Design review of a minibinder against bacterial methionine aminopeptidase

The target was a bacterial methionine aminopeptidase, the enzyme that removes the initiator methionine from newly made proteins. The site lay mostly on loops, in the stretches from Arg162 to Arg190 and from Asp210 to Leu220, with Met59 and Tyr60 on a helix and His76 on a further loop. It mixed aromatic side chains, charged groups and exposed backbone.

Target sequence: MTVRNEEDLKALKRVGRITAETLVKMREAAKPGISTKELDRIAHSYFSKFGAKSAPQLMYKFPGNTCISLNTEIAHGIPNDRILKEGDLLNLDVSLELNGYFADTGYTLIVGQDEKGLTKLLDVSSEALKRALSGVRTGQKLNSIGKTIENTAKRNGYKVIRTLCGHGVGKSLHEEPFNICNYYEPRDKRILRSGQVIAVETFVSTGAEDFVEGSDGWTLKTPDGSFTAQFEHSVVVTDFGPIILTAA

The starting design was a helical binder of 91 residues. Its first helix ran across the site, with further contacts from helices 3 and 4 and from loops.

Starting binder sequence: GLAGMLNVEGMTWRDFRKLRLDINKITYNYRDAEPEKVVDLYIETLKKYLASVKDPELKKALLRQVYEEGKSYPEVQNEIMKAVHDLLAAQ

Folding the sequences together gives this model.
Amino acid sequence: MTVRNEEDLKALKRVGRITAETLVKMREAAKPGISTKELDRIAHSYFSKFGAKSAPQLMYKFPGNTCISLNTEIAHGIPNDRILKEGDLLNLDVSLELNGYFADTGYTLIVGQDEKGLTKLLDVSSEALKRALSGVRTGQKLNSIGKTIENTAKRNGYKVIRTLCGHGVGKSLHEEPFNICNYYEPRDKRILRSGQVIAVETFVSTGAEDFVEGSDGWTLKTPDGSFTAQFEHSVVVTDFGPIILTAA
Amino acid sequence: GLAGMLNVEGMTWRDFRKLRLDINKITYNYRDAEPEKVVDLYIETLKKYLASVKDPELKKALLRQVYEEGKSYPEVQNEIMKAVHDLLAAQ
Repeated sequence: MTVRNEEDLKALKRVGRITAETLVKMREAAKPGISTKELDRIAHSYFSKFGAKSAPQLMYKFPGNTCISLNTEIAHGIPNDRILKEGDLLNLDVSLELNGYFADTGYTLIVGQDEKGLTKLLDVSSEALKRALSGVRTGQKLNSIGKTIENTAKRNGYKVIRTLCGHGVGKSLHEEPFNICNYYEPRDKRILRSGQVIAVETFVSTGAEDFVEGSDGWTLKTPDGSFTAQFEHSVVVTDFGPIILTAA
Repeated sequence: GLAGMLNVEGMTWRDFRKLRLDINKITYNYRDAEPEKVVDLYIETLKKYLASVKDPELKKALLRQVYEEGKSYPEVQNEIMKAVHDLLAAQ
């Protein structure tokens, strides 16, 4: 969407804050011994107090409130009876609707001690998001986001998932611009507009550059056992930089 | 089942999301291909998901996605836009 007035901005800030706070509640509970279903219940218990609803349920009939992806699962993992273990790579992706406004945010963490040696992967993916957001402003080329993410990953010996991307958000979960890629595409001539609302998300990978769909028809996985790290914020484009809607 | 084959609700937002994932793969994997090849793959992918588009917001999103894709790939924009309009008119 494009923010039209103060009422749009206030509503986006409200759903963005609740989305960010929900993610924080899940991160605080993400310890060995909890199921991904219990993490999802914690999320629902928090955000439902404000009248917010799960965006993936509303839009896609997703079988869960949040997307919870483990280890070699990249995204769109279904909350279930799986129990978190020491050293698990956990992705939490929270998307909410409140009063017709949407926000989307994501975070990747290691459960307990880093037994797989993935701390650098997470740090690089988080830094890639920070660098990409620092360049977001009115009149920026949209493809500068993917250029920054790809270069940050490459400098540190990582790949990106080239077939997953950020997107527009605000009146729906996924809207124009429909693809904010993690790689540089010089043919992409699109320009960021003032008041434009976007989800910027990173998919930094230890090897895979693509995904395969799991047998459940939802979960996206690496085809080769690579690990990925995703971080995401919903932001409003301004002349002076981004308004980060999903900062906690 | 027969209900799934008839798709009585028409094209869904989930179908549109899956279409977009497939388009992302085409866009990257065939970025150096001839424009005619890209157009053919795009049309084939649309036919996989394009059922009766009953939701006017979903129809608008589909046309906007094609227009935005064309800004990234101007050599194929008009051909893809024509193909989408022809497929929608055939419903």

All structures here were computed, as was every verdict on whether a mutation helped or hurt binding; nothing was measured. Each variant was built on the working design, the best one up to that point, and compared with it.

K18Y replaced a lysine on the binder's first helix that formed a salt bridge with the target's Glu213. The variant was predicted to bind worse and was set aside. The tyrosine still lay against Glu213, but the charge pair was gone, and binder Phe16 lost contact with target Phe178. A neutral ring was probably a poor substitute for a positive charge beside this carboxylate.

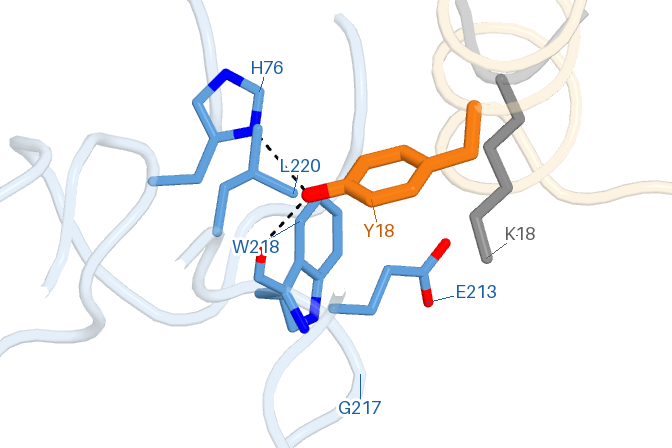
K18Y near target Glu213, Gly217 and Trp218, with the old side chain in gray, the new one in orange and target residues in blue. Dashes in these pictures mark polar contacts in a single prediction; the description keeps to bonds found in a majority of the models.

In R14H+E75K, the original Arg14 on helix 1 rested on target Tyr60 and Trp218 and hydrogen bonded to the Gly217 backbone, while Glu75 on helix 4 had no lasting contact. Predicted binding was essentially unchanged, and the starting design stayed. In a shifted pose, His14 kept Gly217 and Trp218 but left Tyr60. Lys75 paired with target Glu185, at the price of sitting near the positive Arg187. Gains and losses may have cancelled.

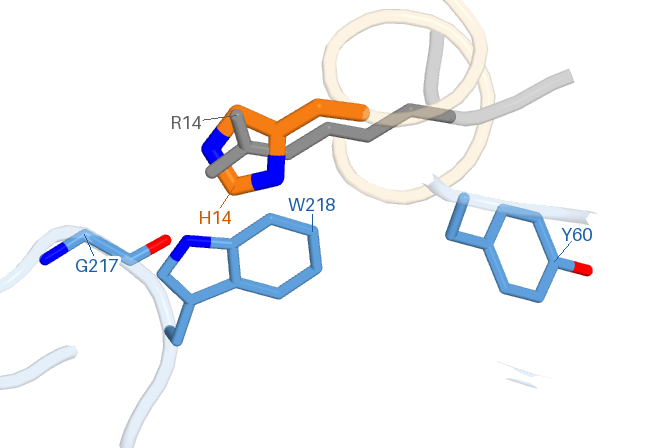
R14H with target Tyr60, Gly217 and Trp218.

S72I changed a serine in the loop before helix 4 that hydrogen bonded to target Asp188. The modelled interface improved greatly, and this became the working design. Ile72 packed against Asp188, and the binder settled into a new position. Its Arg17 gained a salt bridge to target Glu213 and a hydrogen bond to the Trp218 backbone, and its Arg20 now bonded to the backbone of Cys165 and Gly166. The benefit probably came as much from this reseating as from the isoleucine's own contact.

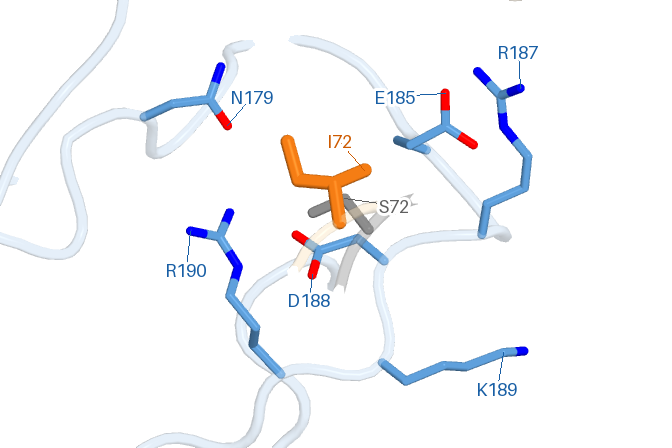
S72I among target Asn179, Glu185, Arg187, Asp188, Lys189 and Arg190.

K37E+I72S reversed the charge of Lys37, which lay on helix 2 without a steady target contact, and put serine back in place of the isoleucine packed on Asp188. The pair was computed to be strongly unfavorable, so Ile72 stayed. Ser72 hydrogen bonded to target Asn179 and Arg190, but the pose moved and binder Arg20 lost Cys165, Gly166 and His167. Glu37 also made no lasting contact. Given the previous result, the serine was the likelier cause, despite its hydrogen bonds.

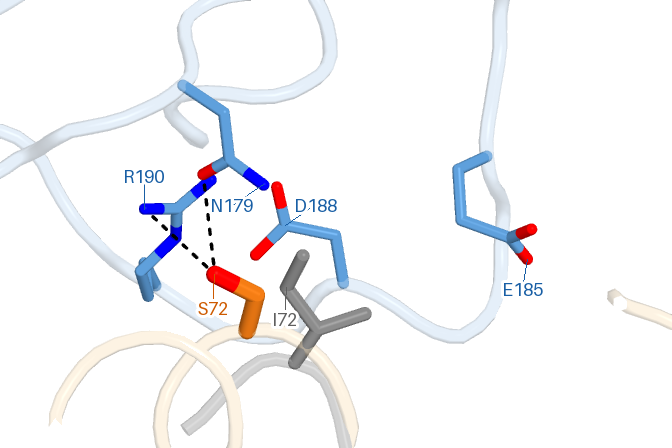
I72S with target Asn179, Glu185, Asp188 and Arg190.

R17L+K71M altered helix 1 and the loop before helix 4. Arg17 lay against target Tyr60 and Trp218, hydrogen bonded to His76 and the Trp218 backbone, and paired with Glu213; Lys71 only grazed Arg190. The modelled interface deteriorated, and neither mutation was kept. Leu17 touched Tyr60 and His76 but could make none of the polar interactions, and Met71 found no steady partner. Losing arginine's charged tip was the more plausible cause, though it was not tested alone.

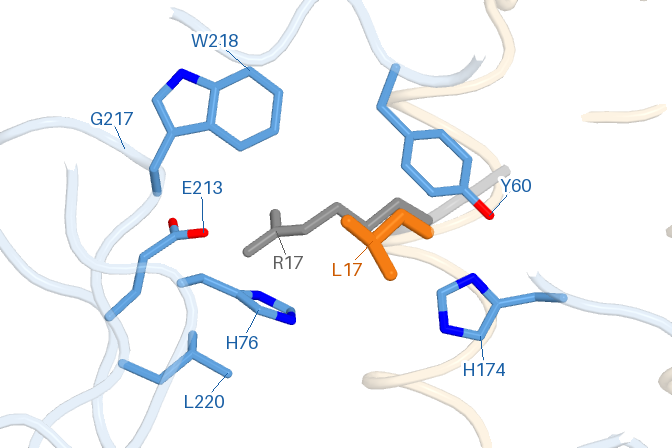
R17L with target Tyr60, His76, Glu213 and Trp218.

R17L+T27G combined the same replacement of Arg17 with a mutation of Thr27, a helix 1 residue that just brushed target Tyr183. This variant was predicted to bind much worse and was dropped. The pose shifted, leaving Leu17 on Tyr60 alone and Gly27 out of contact. Binder Tyr28 lost its hydrogen bond to target Arg162, and binder Leu21 left Leu220. Glycine tends to destabilize helices, which may have compounded the loss of the arginine.

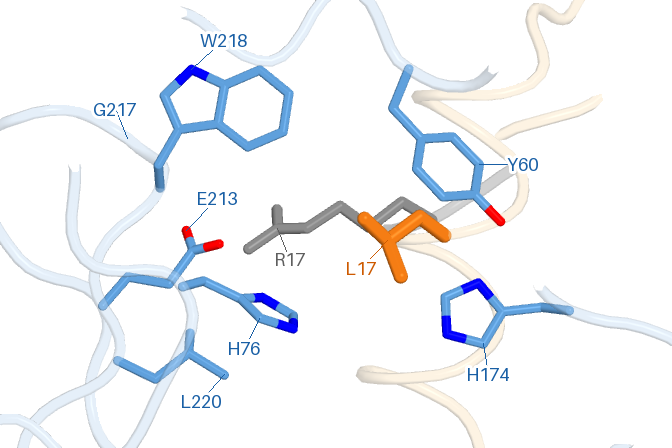
R17L, from the variant that also carried T27G, with target Tyr60, His76, Glu213 and Trp218.

R20M replaced a helix 1 arginine that hydrogen bonded to the backbone of target Cys165, Gly166 and Phe178, lay against His167 and His174, and also bonded to His174. The mutation was computed to be highly unfavorable and was discarded. Met20 merely rested on Phe178. Methionine is long and flexible but uncharged, which probably suited a recess lined with backbone carbonyls poorly.

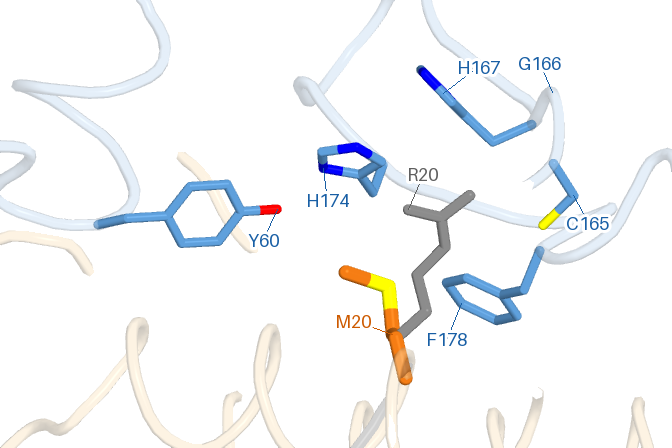
R20M with target Cys165, Gly166, His167, His174 and Phe178.

R17Y+L21W put aromatic rings on successive turns of helix 1, replacing the arginine that bridged target Tyr60, His76, Glu213 and Trp218, and a leucine nestled against Phe211 and Leu220. The modelled interface deteriorated sharply, leaving the working design as it was. Tyr17 touched Tyr60 and His174 and hydrogen bonded to His76, while Trp21 added His76 to the leucine's partners. However, the Glu213 salt bridge vanished and binder Arg20 came away from Cys165, Gly166 and His167. The added bulk may have displaced the helix, though neither ring could be blamed individually.

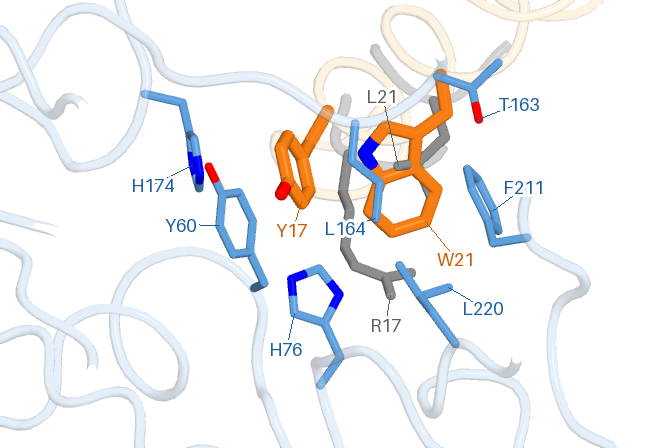
R17Y+L21W with target Tyr60, His76, His174, Phe211 and Leu220.

R31F changed the loop after helix 1, where Arg31 hydrogen bonded through its backbone to target Arg187 and sat close to the like-charged Arg162. Predicted binding fell steeply, and the variant was rejected. No reliable placement of the binder emerged, so there were no contacts to explain the result. Removing an apparent charge repulsion was not enough to help.

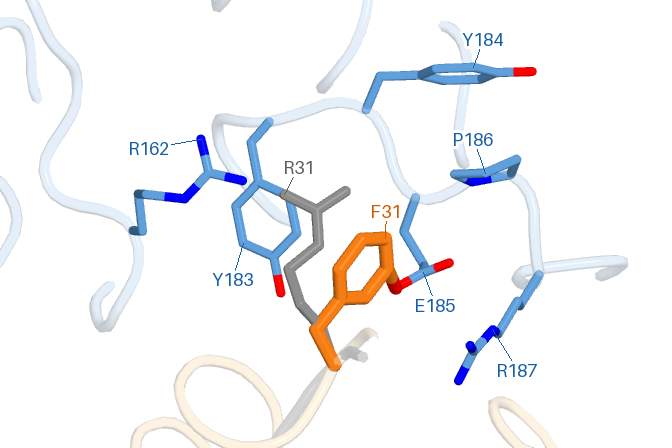
R31F near target Arg162, Tyr183, Glu185 and Arg187.

R20K returned to the arginine that bonded to the target's backbone at Cys165, Gly166 and Phe178. The mutation was computed to be roughly neutral, and arginine was retained. Lys20 lay against target His174 with none of those hydrogen bonds, while binder Asn24 gained one to the Thr163 backbone. That Asn24 bond had also appeared with methionine, so the contrast suggested that positive charge at position 20 mattered more than arginine's exact bonding pattern.

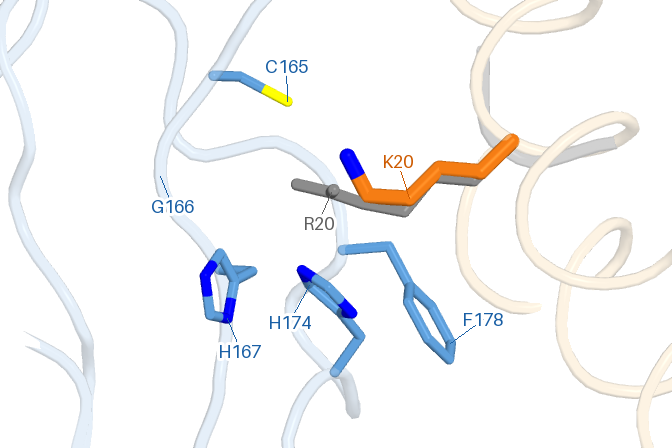
R20K with target Cys165, Gly166, His167, His174 and Phe178.

R31Y again replaced the loop arginine that lay near target Arg162 and bonded to Arg187. It was predicted to bind far worse and was not kept. Tyr31 packed on target Tyr183 and Glu185, but the bond to Arg187 disappeared and binder Arg20 lost Cys165, Gly166 and His167. Together with the phenylalanine result, this suggested that an aromatic ring here disturbed the seating of the binder.

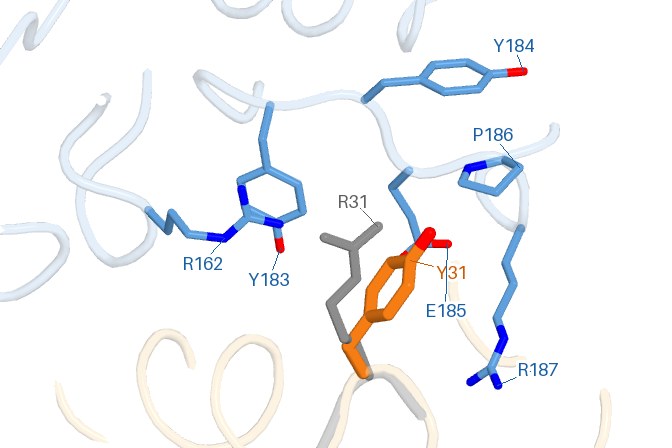
R31Y near target Arg162, Tyr183, Glu185 and Arg187.

P74V+Q77M changed the start of helix 4, where Pro74 lightly touched target Arg187 and Lys189 and Gln77 had no steady partner. The variant was predicted to bind much better and became the working design. The pose shifted: Val74 skimmed target Asn179, Tyr183, Asp188 and Arg190, and Met77 packed on Asn179. Binder Ile72 extended its packing to Glu185 and Arg187, and binder Asn78 bonded to the Phe178 backbone. Closer engagement of helix 4 apparently outweighed the loss of Arg17's salt bridge and some of Arg20's contacts. Neither mutation was tried alone, so the credit belonged to the pair.

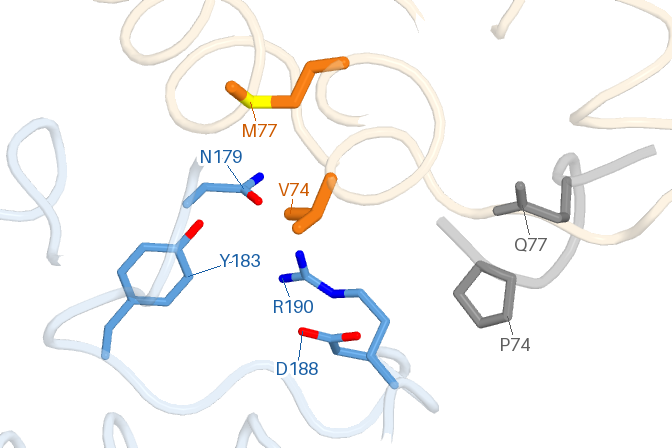
P74V+Q77M with target Asn179, Tyr183, Asp188 and Arg190, the old binder laid onto the new pose.

Y28F+E75A removed the hydroxyl from helix 1's Tyr28, which hydrogen bonded to target Arg162 and packed on Arg162, Thr163 and Tyr183, and shortened Glu75, which had no lasting contact. The combination was computed to be very unfavorable and was abandoned. The binder could no longer be placed with confidence. The missing hydroxyl was the natural suspect, but an effect of Ala75 could not be excluded.

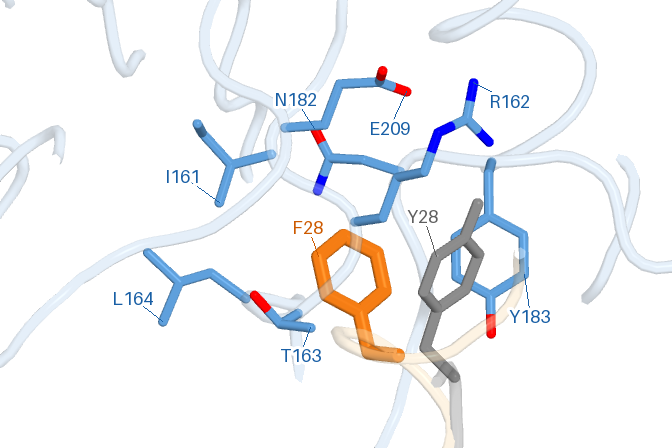
Y28F with target Arg162, Thr163 and Tyr183, the variant laid onto the earlier design's pose.

N78Y replaced a helix 4 asparagine that hydrogen bonded to target Glu176 and the Phe178 backbone. The modelled interface became much poorer, so Asn78 stayed. Tyr78 made no steady contact, and in the shifted pose binder Met77 left Asn179, Met81 left Phe178 and Ile72 left Glu185. The ring was probably too large for a spot where a small amide had held helix 4 close.

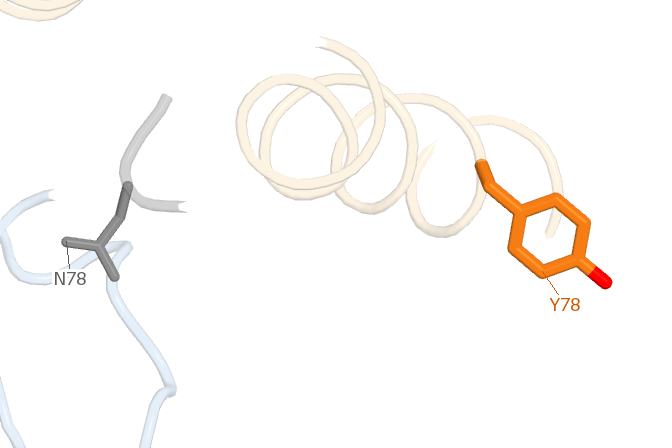
N78Y, with the old binder laid onto the new pose and no target residue near enough to be drawn.

Y28Q exchanged the tyrosine lying on target Arg162, Thr163 and Tyr183 for a flexible polar side chain. The variant was predicted to bind much worse and was set aside. It gave no trustworthy pose to inspect. Glutamine can hydrogen bond but has no ring, so this and the phenylalanine variant were consistent with a need for both ring and hydroxyl.

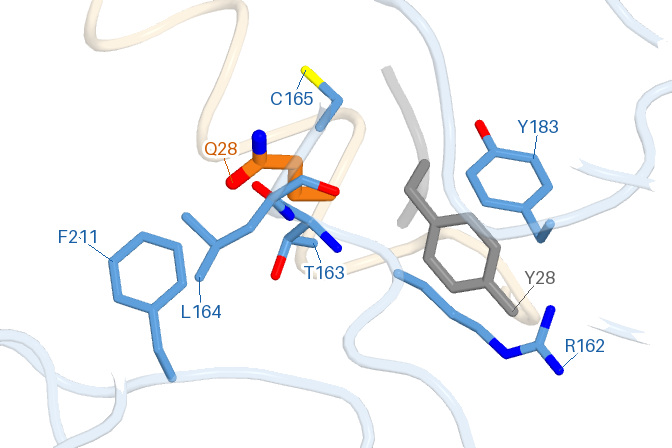
Y28Q with target Arg162, Thr163, Tyr183 and Phe211, the variant laid onto the earlier design's pose.

I72Y enlarged the loop isoleucine that packed on target Glu185, Arg187 and Asp188. The mutation was computed to be strongly unfavorable, and isoleucine was kept. No dependable pose was found, leaving the cause uncertain. With serine also faring poorly, the position seemed to suit a medium-sized aliphatic side chain.

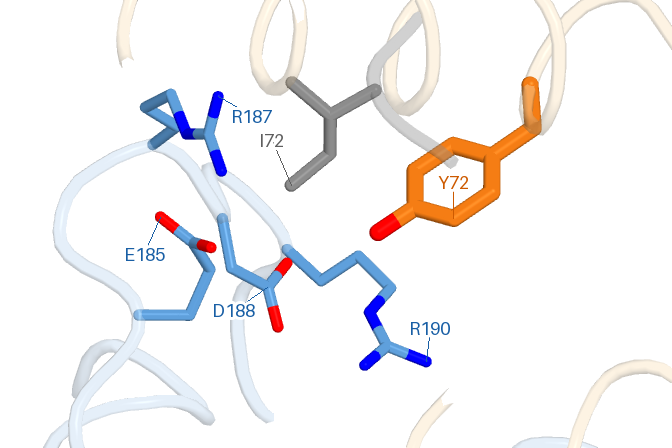
I72Y with target Glu185, Arg187, Asp188 and Arg190.

The best design overall carried S72I+P74V+Q77M. It was predicted to bind far better than the starting design, with a confidently modelled interface.

Final binder sequence: GLAGMLNVEGMTWRDFRKLRLDINKITYNYRDAEPEKVVDLYIETLKKYLASVKDPELKKALLRQVYEEGKIYVEVMNEIMKAVHDLLAAQ

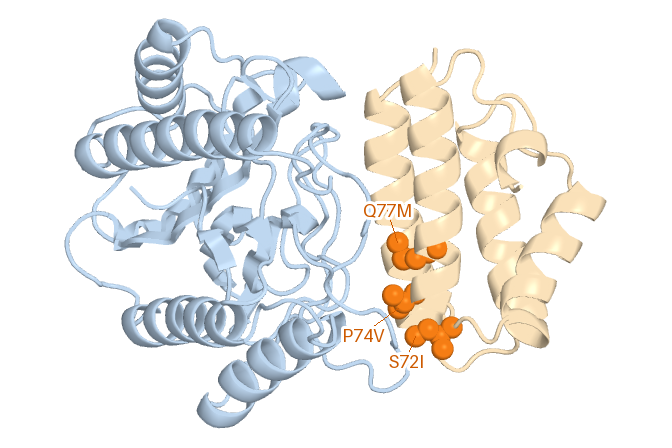
The final complex, with the target in pale blue, the binder in pale orange and the side chains that differ from the start as orange spheres.

The predictions favored a binder that held this site with both helix 1 and helix 4. On helix 1 they favored tyrosine at 28 against target Arg162 and Tyr183, a positive side chain at 20 near His174, and lysine over tyrosine at 18. Arginine at 17, by His76 and Trp218, also appeared preferred, although it was only changed alongside other residues. Binder Trp13 on Met59 and Tyr60, Leu21 on Phe211 and Leu220, and Lys25 paired with Asp210 also supported the final interface, but none was tested alone. Around helix 4, the predictions favored isoleucine at 72, valine at 74 together with methionine at 77, and a small polar asparagine at 78 facing target Glu176 and Phe178. They disfavored aromatic rings at 31, 72 and 78 or jointly at 17 and 21, serine at 72, and uncharged replacements for the basic residues at 17, 18 and 20. New local contacts generally did not pay off in the models when they came with the loss of these anchors.